The target was the activator of HSP90 ATPase from Kaistia, and the sequence used may represent one domain of the protein. The site was a stretch of beta strands together with neighbouring loops.

Target sequence: MKDLPSLTLKRQIKASPARIFKAWTDPAKLVHWFGPRETEEGSVVAETDLRVGGAYNIRFRSSDGREHGASGVYQEVVPDEKLVFTWTWLEMPEMPTLMTITLRGEEGGTMLTLTHALLADEATVASHRDGWEGAIDKLERFVTRGAKK

Starting minibinder, 93 residues: SERIIKKAKEDELKKVKKSKDIEDQLLRFLVLADAMNPKEEYSREFVVDVLKELIKKDKEVVKKNYKEIVETFKKKGYLEDEKIKKAVEEILK

Modelled complex:
Amino acid sequence: MKDLPSLTLKRQIKASPARIFKAWTDPAKLVHWFGPRETEEGSVVAETDLRVGGAYNIRFRSSDGREHGASGVYQEVVPDEKLVFTWTWLEMPEMPTLMTITLRGEEGGTMLTLTHALLADEATVASHRDGWEGAIDKLERFVTRGAKK
Amino acid sequence: SERIIKKAKEDELKKVKKSKDIEDQLLRFLVLADAMNPKEEYSREFVVDVLKELIKKDKEVVKKNYKEIVETFKKKGYLEDEKIKKAVEEILK
């Protein structure tokens, strides 16, 4: 199979795999952290049907007023360990892309690996890497904020 | 829910129909098919619908890649689905 543009990000997060998995899959959690750094606070709306063949929809607004949306279908759901789902930006004409999240428990936390595959080109890889890095920063703050509890 | 799933499927198929680079579409389709679960009816419906669309757009490109398509579908178990099997047989006709 030919290599298509993709990105992979890894982050050690001081929270359990279960806590991080819930943050990725529960709409009530997603609304608190999802989106790039420029996401307008309070603008995230999410729906999920967490099962293989189930769908999700996420919408948010950038600080510049632009609205964004993504939807897709879960391909693999392994509680607290792995998610695979398709990703289509509602405002873009591109083919579906593929997201993979893996969570590996470690002493003191979790190693999160995020792969976004089937991206259009290297410029898209660079912009999506930057966006996901910002989102993962927010995820980390969200899931470790509750660690005191 | 059923409505969210139907909408997601419609959006994905719409993107396939819009693209004009058929060989690029086919490669991306095969990666998606490999990532999907053939035990799910949604997955088998997606696979047969997209394959038929690619055949309509450019049968010669699909035919050129026949071996790769069959290898992927066989590995995953898609060829056990009669609609998919029939669509694959249509490639060579």

At the start, the binder's first helix ran from target E47 and A55 to the target loop containing P93, E94, M95 and P96. Its second helix lay against that loop, target L98 and L118, and the target's N-terminus. All structures and binding outcomes here were predicted by computer, not measured. Each round mutated the best binder so far, called the reference, and was judged against it.

## Round 1: position 24

Mutating D to E at position 24 was predicted to be strongly deleterious. Binder D24, in helix 2, had no stable contact with the target, yet the variant could not be placed reliably. The contacts did not explain why one extra methylene cost so much, and the starting design remained the reference.

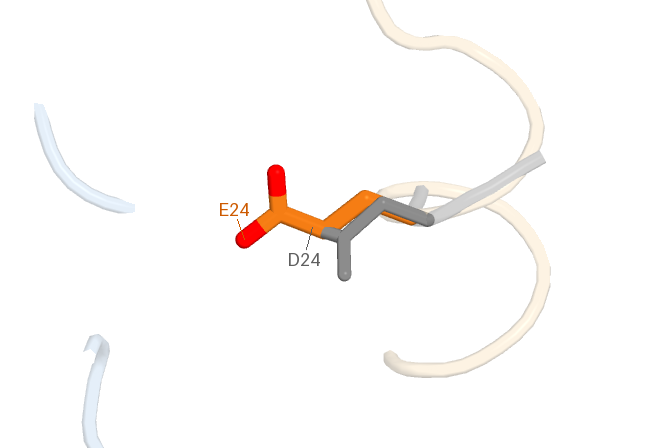
D to E at position 24, overlaid on the earlier pose, with the old side chain gray and the new one orange; target residues, blue in close-ups, were too distant to draw. The close-ups each come from a single predicted structure, whose polar contacts are dashed; some don't hold up in repeat predictions, and the text doesn't count them.

## Round 2: positions 15 and 32

Together, K to I at position 15 and L to M at position 32 were computed to be highly unfavorable. Binder K15 had rested against target T88, P93 and E94 and hydrogen-bonded to the M92 backbone, while binder L32 had met target P96 and L118. No dependable binding arrangement emerged, and neither mutation could be blamed alone.

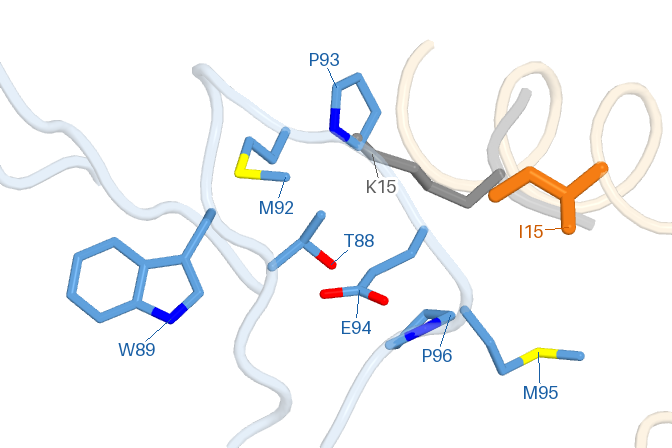
K to I at position 15, with target T88, W89 and M92 through P96.

## Round 3: position 28

R to L at position 28 was predicted to be severely deleterious. From helix 2, the arginine had lain along target M95 and hydrogen-bonded to the backbone of L118 and L119. A leucine side chain cannot donate such bonds, which may explain why the variant's placement became uncertain.

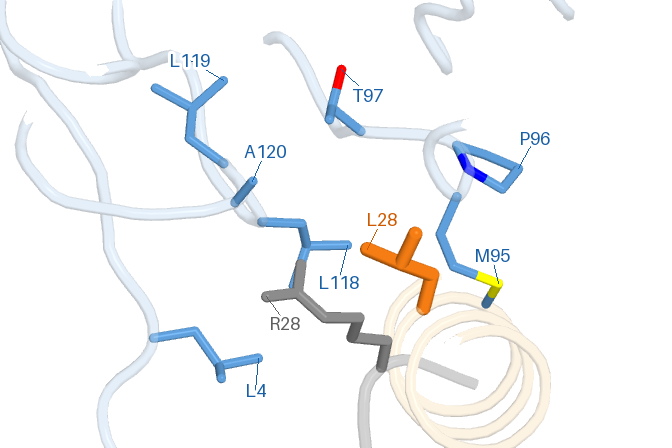
R to L at position 28, overlaid on the earlier pose, near target M95, P96, L118 and L119.

## Round 4: position 15

Changing K to R at position 15 was computed to be very unfavorable. The positive charge was preserved, but no reliable complex resulted. The broader guanidinium group may have fitted poorly where lysine had met target T88 and M92 through E94.

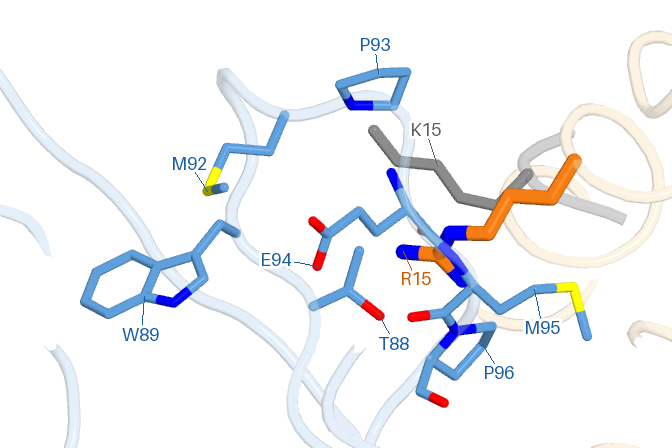
K to R at position 15, overlaid on the earlier pose, beside target T88, W89 and M92 through P96.

## Round 5: positions 12 and 42

The pairing of E to D at position 12 with Y to F at position 42 was predicted to be strongly deleterious. Binder E12 had hydrogen-bonded to target T86 and touched P96, and binder Y42, in helix 3, had contacted target V73. Either the shorter acid or the missing hydroxyl could have accounted for the poorly defined complex.

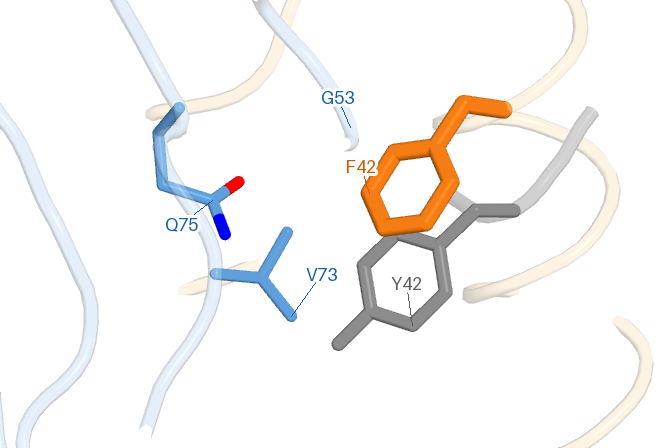
Y to F at position 42, with target G53, V73 and Q75.

## Round 6: position 32

L to T at position 32 was computed to be highly unfavorable. Leucine had offered a nonpolar surface to target P96 and L118. Threonine, being shorter and partly polar, probably covered this hydrophobic patch poorly, although the variant's position was too uncertain to show it.

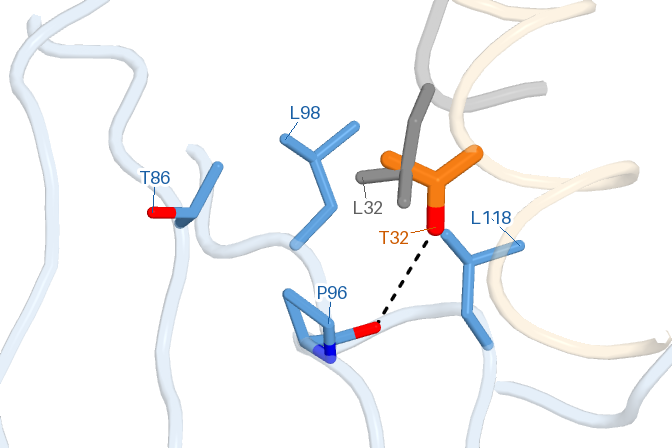
L to T at position 32, with target T86, P96, L98 and L118.

## Round 7: position 32

Mutating L to V at position 32 was predicted to be strongly deleterious, again leaving no trustworthy complex. Valine is nonpolar, so hydrophobicity alone was evidently insufficient. Like threonine, it is short and beta-branched, and may have failed to reach target P96 and L118 or suited the helix less well.

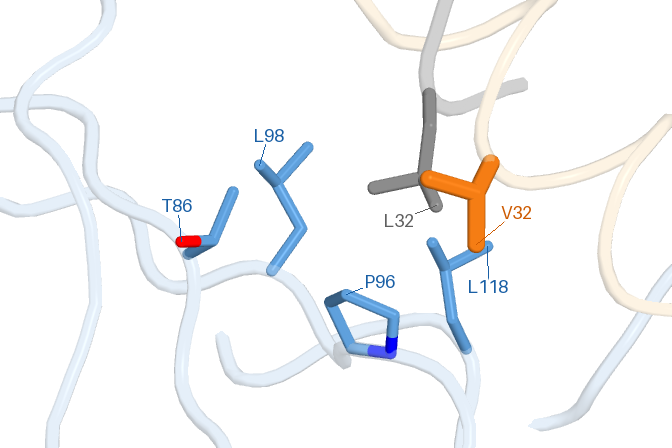
L to V at position 32, near target T86, P96, L98 and L118.

## Round 8: positions 25 and 32

Combining Q to Y at position 25 with L to Y at position 32 was computed to be very unfavorable. Binder Q25 had touched target M95, next to the patch covered by binder L32. The rings may have crowded this region, but the variant had no dependable placement and their effects could not be separated. The starting design was still the reference.

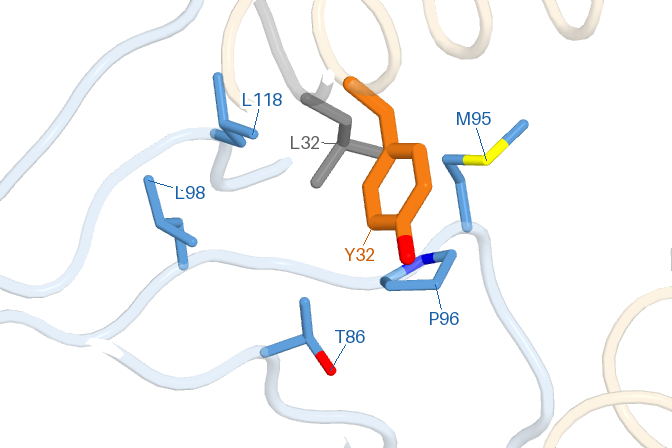
L to Y at position 32, with target T86, M95, P96, L98 and L118.

## Round 9: positions 8 and 12

Together, A to M at position 8 and E to F at position 12 were predicted to be strongly beneficial, and both entered the reference. In helix 1, A8 had only grazed target A55, G72 and V73, whereas methionine lay against S71, G72 and V73. Binder F12 gave up glutamate's hydrogen bond to target T86 but kept contact with P96.

The binder also shifted. Its S1 gained hydrogen bonds to target D49 and the A55 backbone, while its I5, K15 and V16 lost contact with target G54, T88 and M95, respectively. Larger nonpolar side chains plausibly filled the interface better, though neither mutation was tested alone.

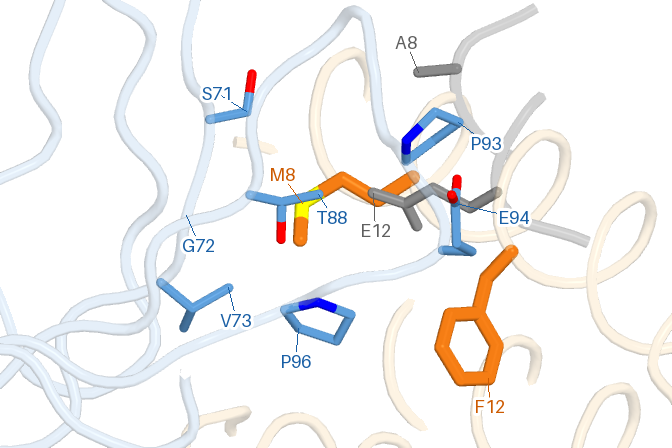
A to M at position 8 and E to F at position 12, with the old binder overlaid on the new pose, near target S71, G72, V73 and P96.

## Round 10: position 28

R to Y at position 28 was computed to be unfavorable, so arginine stayed. In the reference it contacted target M95 and P96 and hydrogen-bonded to the backbone of P96 and L118. Tyrosine kept most of this and added contact with target E94, but lost the P96 bond, and binder Q25 lost its bond to the target E94 backbone. As in round 3, arginine's ability to donate several hydrogen bonds seemed to matter.

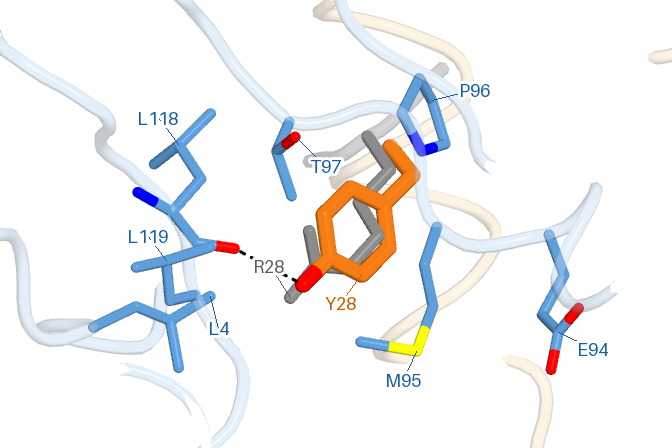
R to Y at position 28, with target E94, M95, P96 and L118.

## Round 11: position 37

Changing N to A at position 37 was predicted to be beneficial and was carried forward. In this binder loop, asparagine had brushed target R51, V52 and G53, and alanine only skimmed V52 and G53. Removing a polar group with no bonding partner on the target may have helped, but the contacts gave no clear explanation.

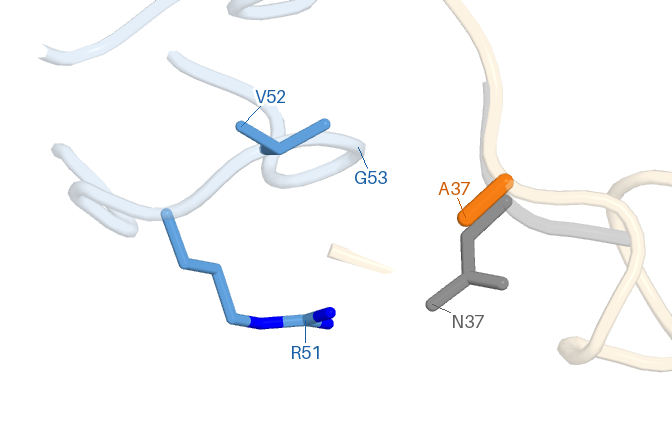
N to A at position 37, beside target R51, V52 and G53.

## Round 12: position 24

D to E at position 24 was predicted to be neutral this time and was not kept. Aspartate had lacked a consistent partner, and glutamate made only glancing contact with target M95, while binder Q25 lost its bond to the target E94 backbone. The contrast with round 1 suggested that a mutation's cost depended on the surrounding design.

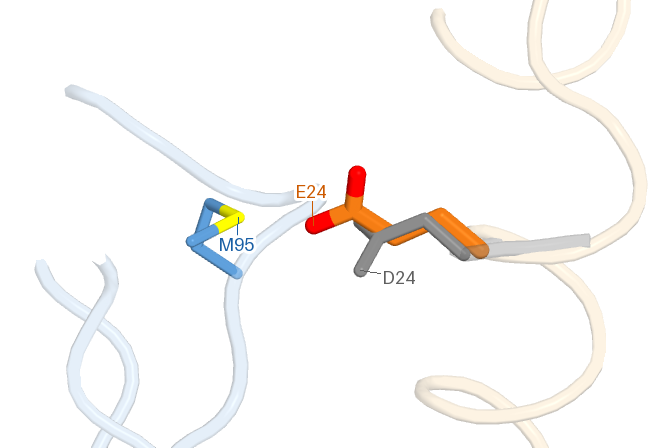
D to E at position 24, with target M95.

## Round 13: position 15

Mutating K to A at position 15 was computed to be favorable, giving a new reference. By now lysine contacted only target P93 and E94, and alanine retained both. A small, helix-favoring residue probably did the same job without a long, flexible chain to accommodate.

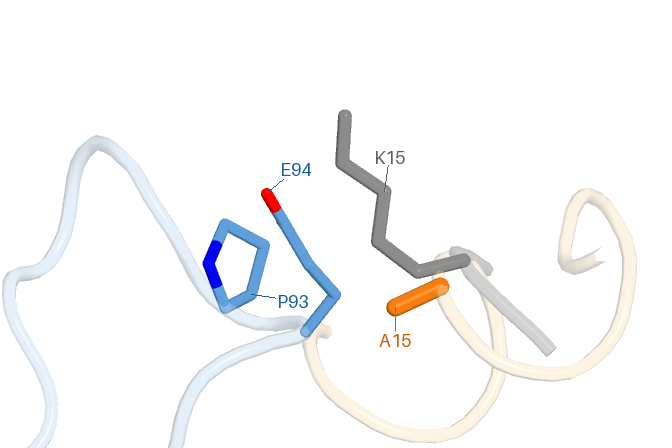
K to A at position 15, with target P93 and E94.

## Round 14: position 35

A to H at position 35 was predicted to be severely deleterious. Alanine, in helix 2, had sat against target V73 and Q75, whereas histidine met L98 and the binder moved. Binder I4 and M8 found new contacts, but I4 left target E47 and Y56, and binder R3 lost its salt bridge to E47. The ring was probably too large for alanine's space.

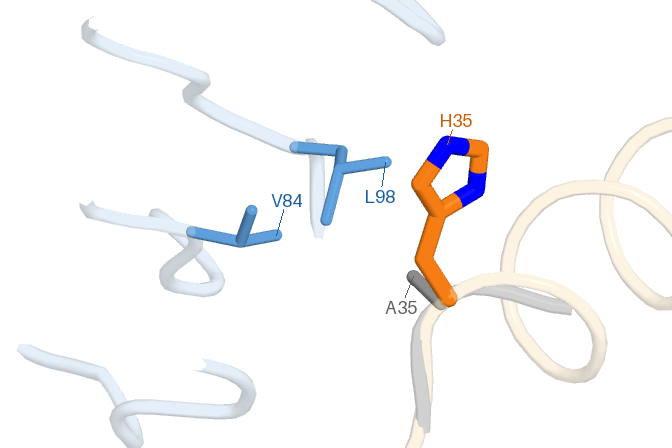
A to H at position 35, with the old binder overlaid on the new pose, near target V84 and L98.

## Round 15: position 39

K to Q at position 39 was computed to be neutral, leaving the reference unchanged. This loop lysine had been close to the similarly charged target R51, while glutamine made no lasting contact. Any repulsion was apparently minor, perhaps because it was screened by solvent.

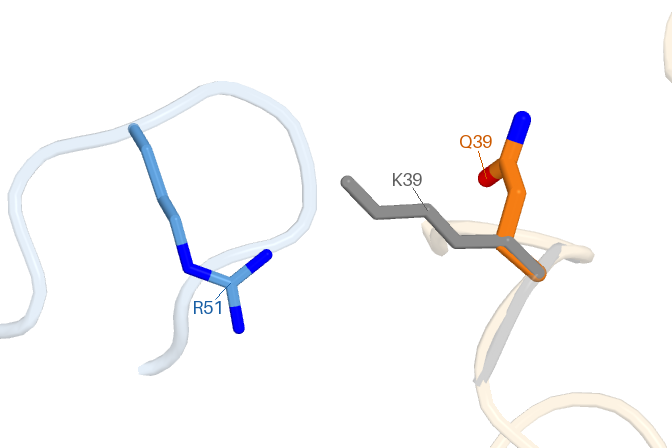
K to Q at position 39, with target R51.

## Round 16: position 1

Changing S to Q at position 1 was predicted to be deleterious. Serine had nestled against target A55 and hydrogen-bonded to its backbone and to D49, whereas glutamine merely grazed A55. The binder shifted, with the same gains and losses at its R3, I4 and M8 as in round 14. A short polar side chain seemed better matched to these close partners.

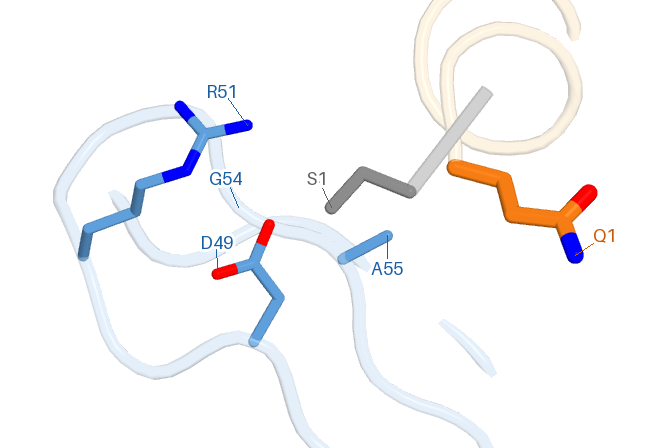
S to Q at position 1, with target D49, R51, G54 and A55.

## Round 17: positions 15 and 31

The combination of A to L at position 15 and V to A at position 31 was computed to be highly unfavorable. Leucine kept alanine's contacts with target P93 and E94, but binder A31 scarcely reached target L118, which valine had pressed against. The binder gained contacts at the target's N-terminus, while its I4 and I5 lost some on the strands. Added bulk, lost packing or both could have been responsible.

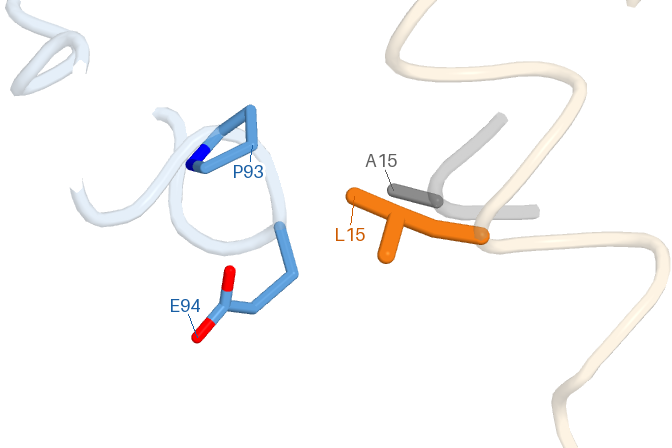
A to L at position 15, with target P93 and E94.

## Round 18: position 12

F to R at position 12 was predicted to be strongly deleterious. Phenylalanine had lain against target P96, but arginine only brushed E94 and P96. The binder shifted, and although its R28 gained contacts, its R3 and I4 lost theirs with target E47. Aromatic rings often pair well with proline, and a flexible charged chain was probably a poor substitute.

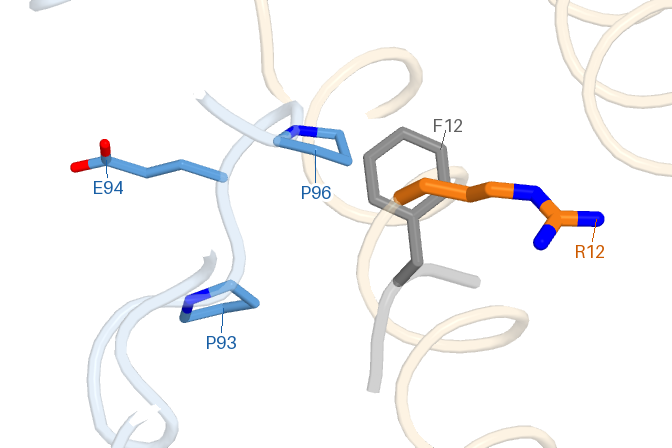
F to R at position 12, with target P93, E94 and P96.

## The resulting design and what the predictions favored

The best design overall was the reference from round 13: SERIIKKMKEDFLKAVKKSKDIEDQLLRFLVLADAMAPKEEYSREFVVDVLKELIKKDKEVVKKNYKEIVETFKKKGYLEDEKIKKAVEEILK

It carried A to M at position 8, E to F at position 12, K to A at position 15 and N to A at position 37. Its predicted binding was far better than that of the start, and its interface was modelled with confidence.

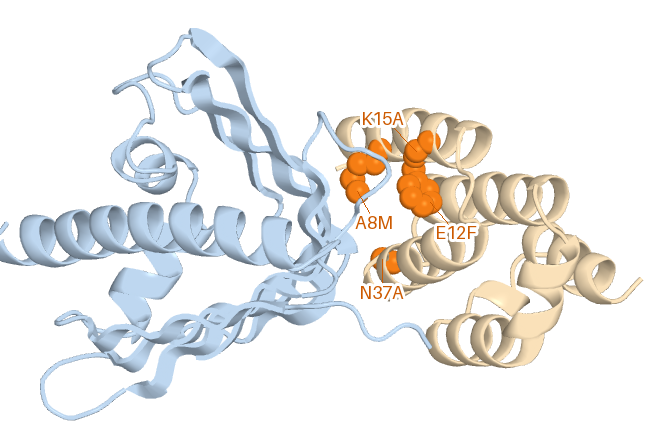
The whole final complex, with the target pale blue, the binder pale orange and side chains that differ from the start as orange spheres.

Along helix 1, the predictions favored substantial nonpolar side chains: binder I4 and I5 around target A55, methionine at position 8 over target S71 through V73, and phenylalanine at position 12 against target P96. In helix 2, they favored arginine at position 28 to bond with the target backbone and leucine at position 32 beside target P96. Binder V31 on target L118 may also have mattered, though it was never changed alone. At the binder's N-terminus, a short serine suited target D49, and the salt bridge from binder R3 to target E47 was lost in several poorer variants.

Alanine was preferred at binder positions 15, 35 and 37. The changes to avoid, according to the predictions, were added bulk at positions 1 and 35, arginine at positions 12 and 15, short beta-branched residues at position 32, and replacements that gave up hydrogen bonds at position 28.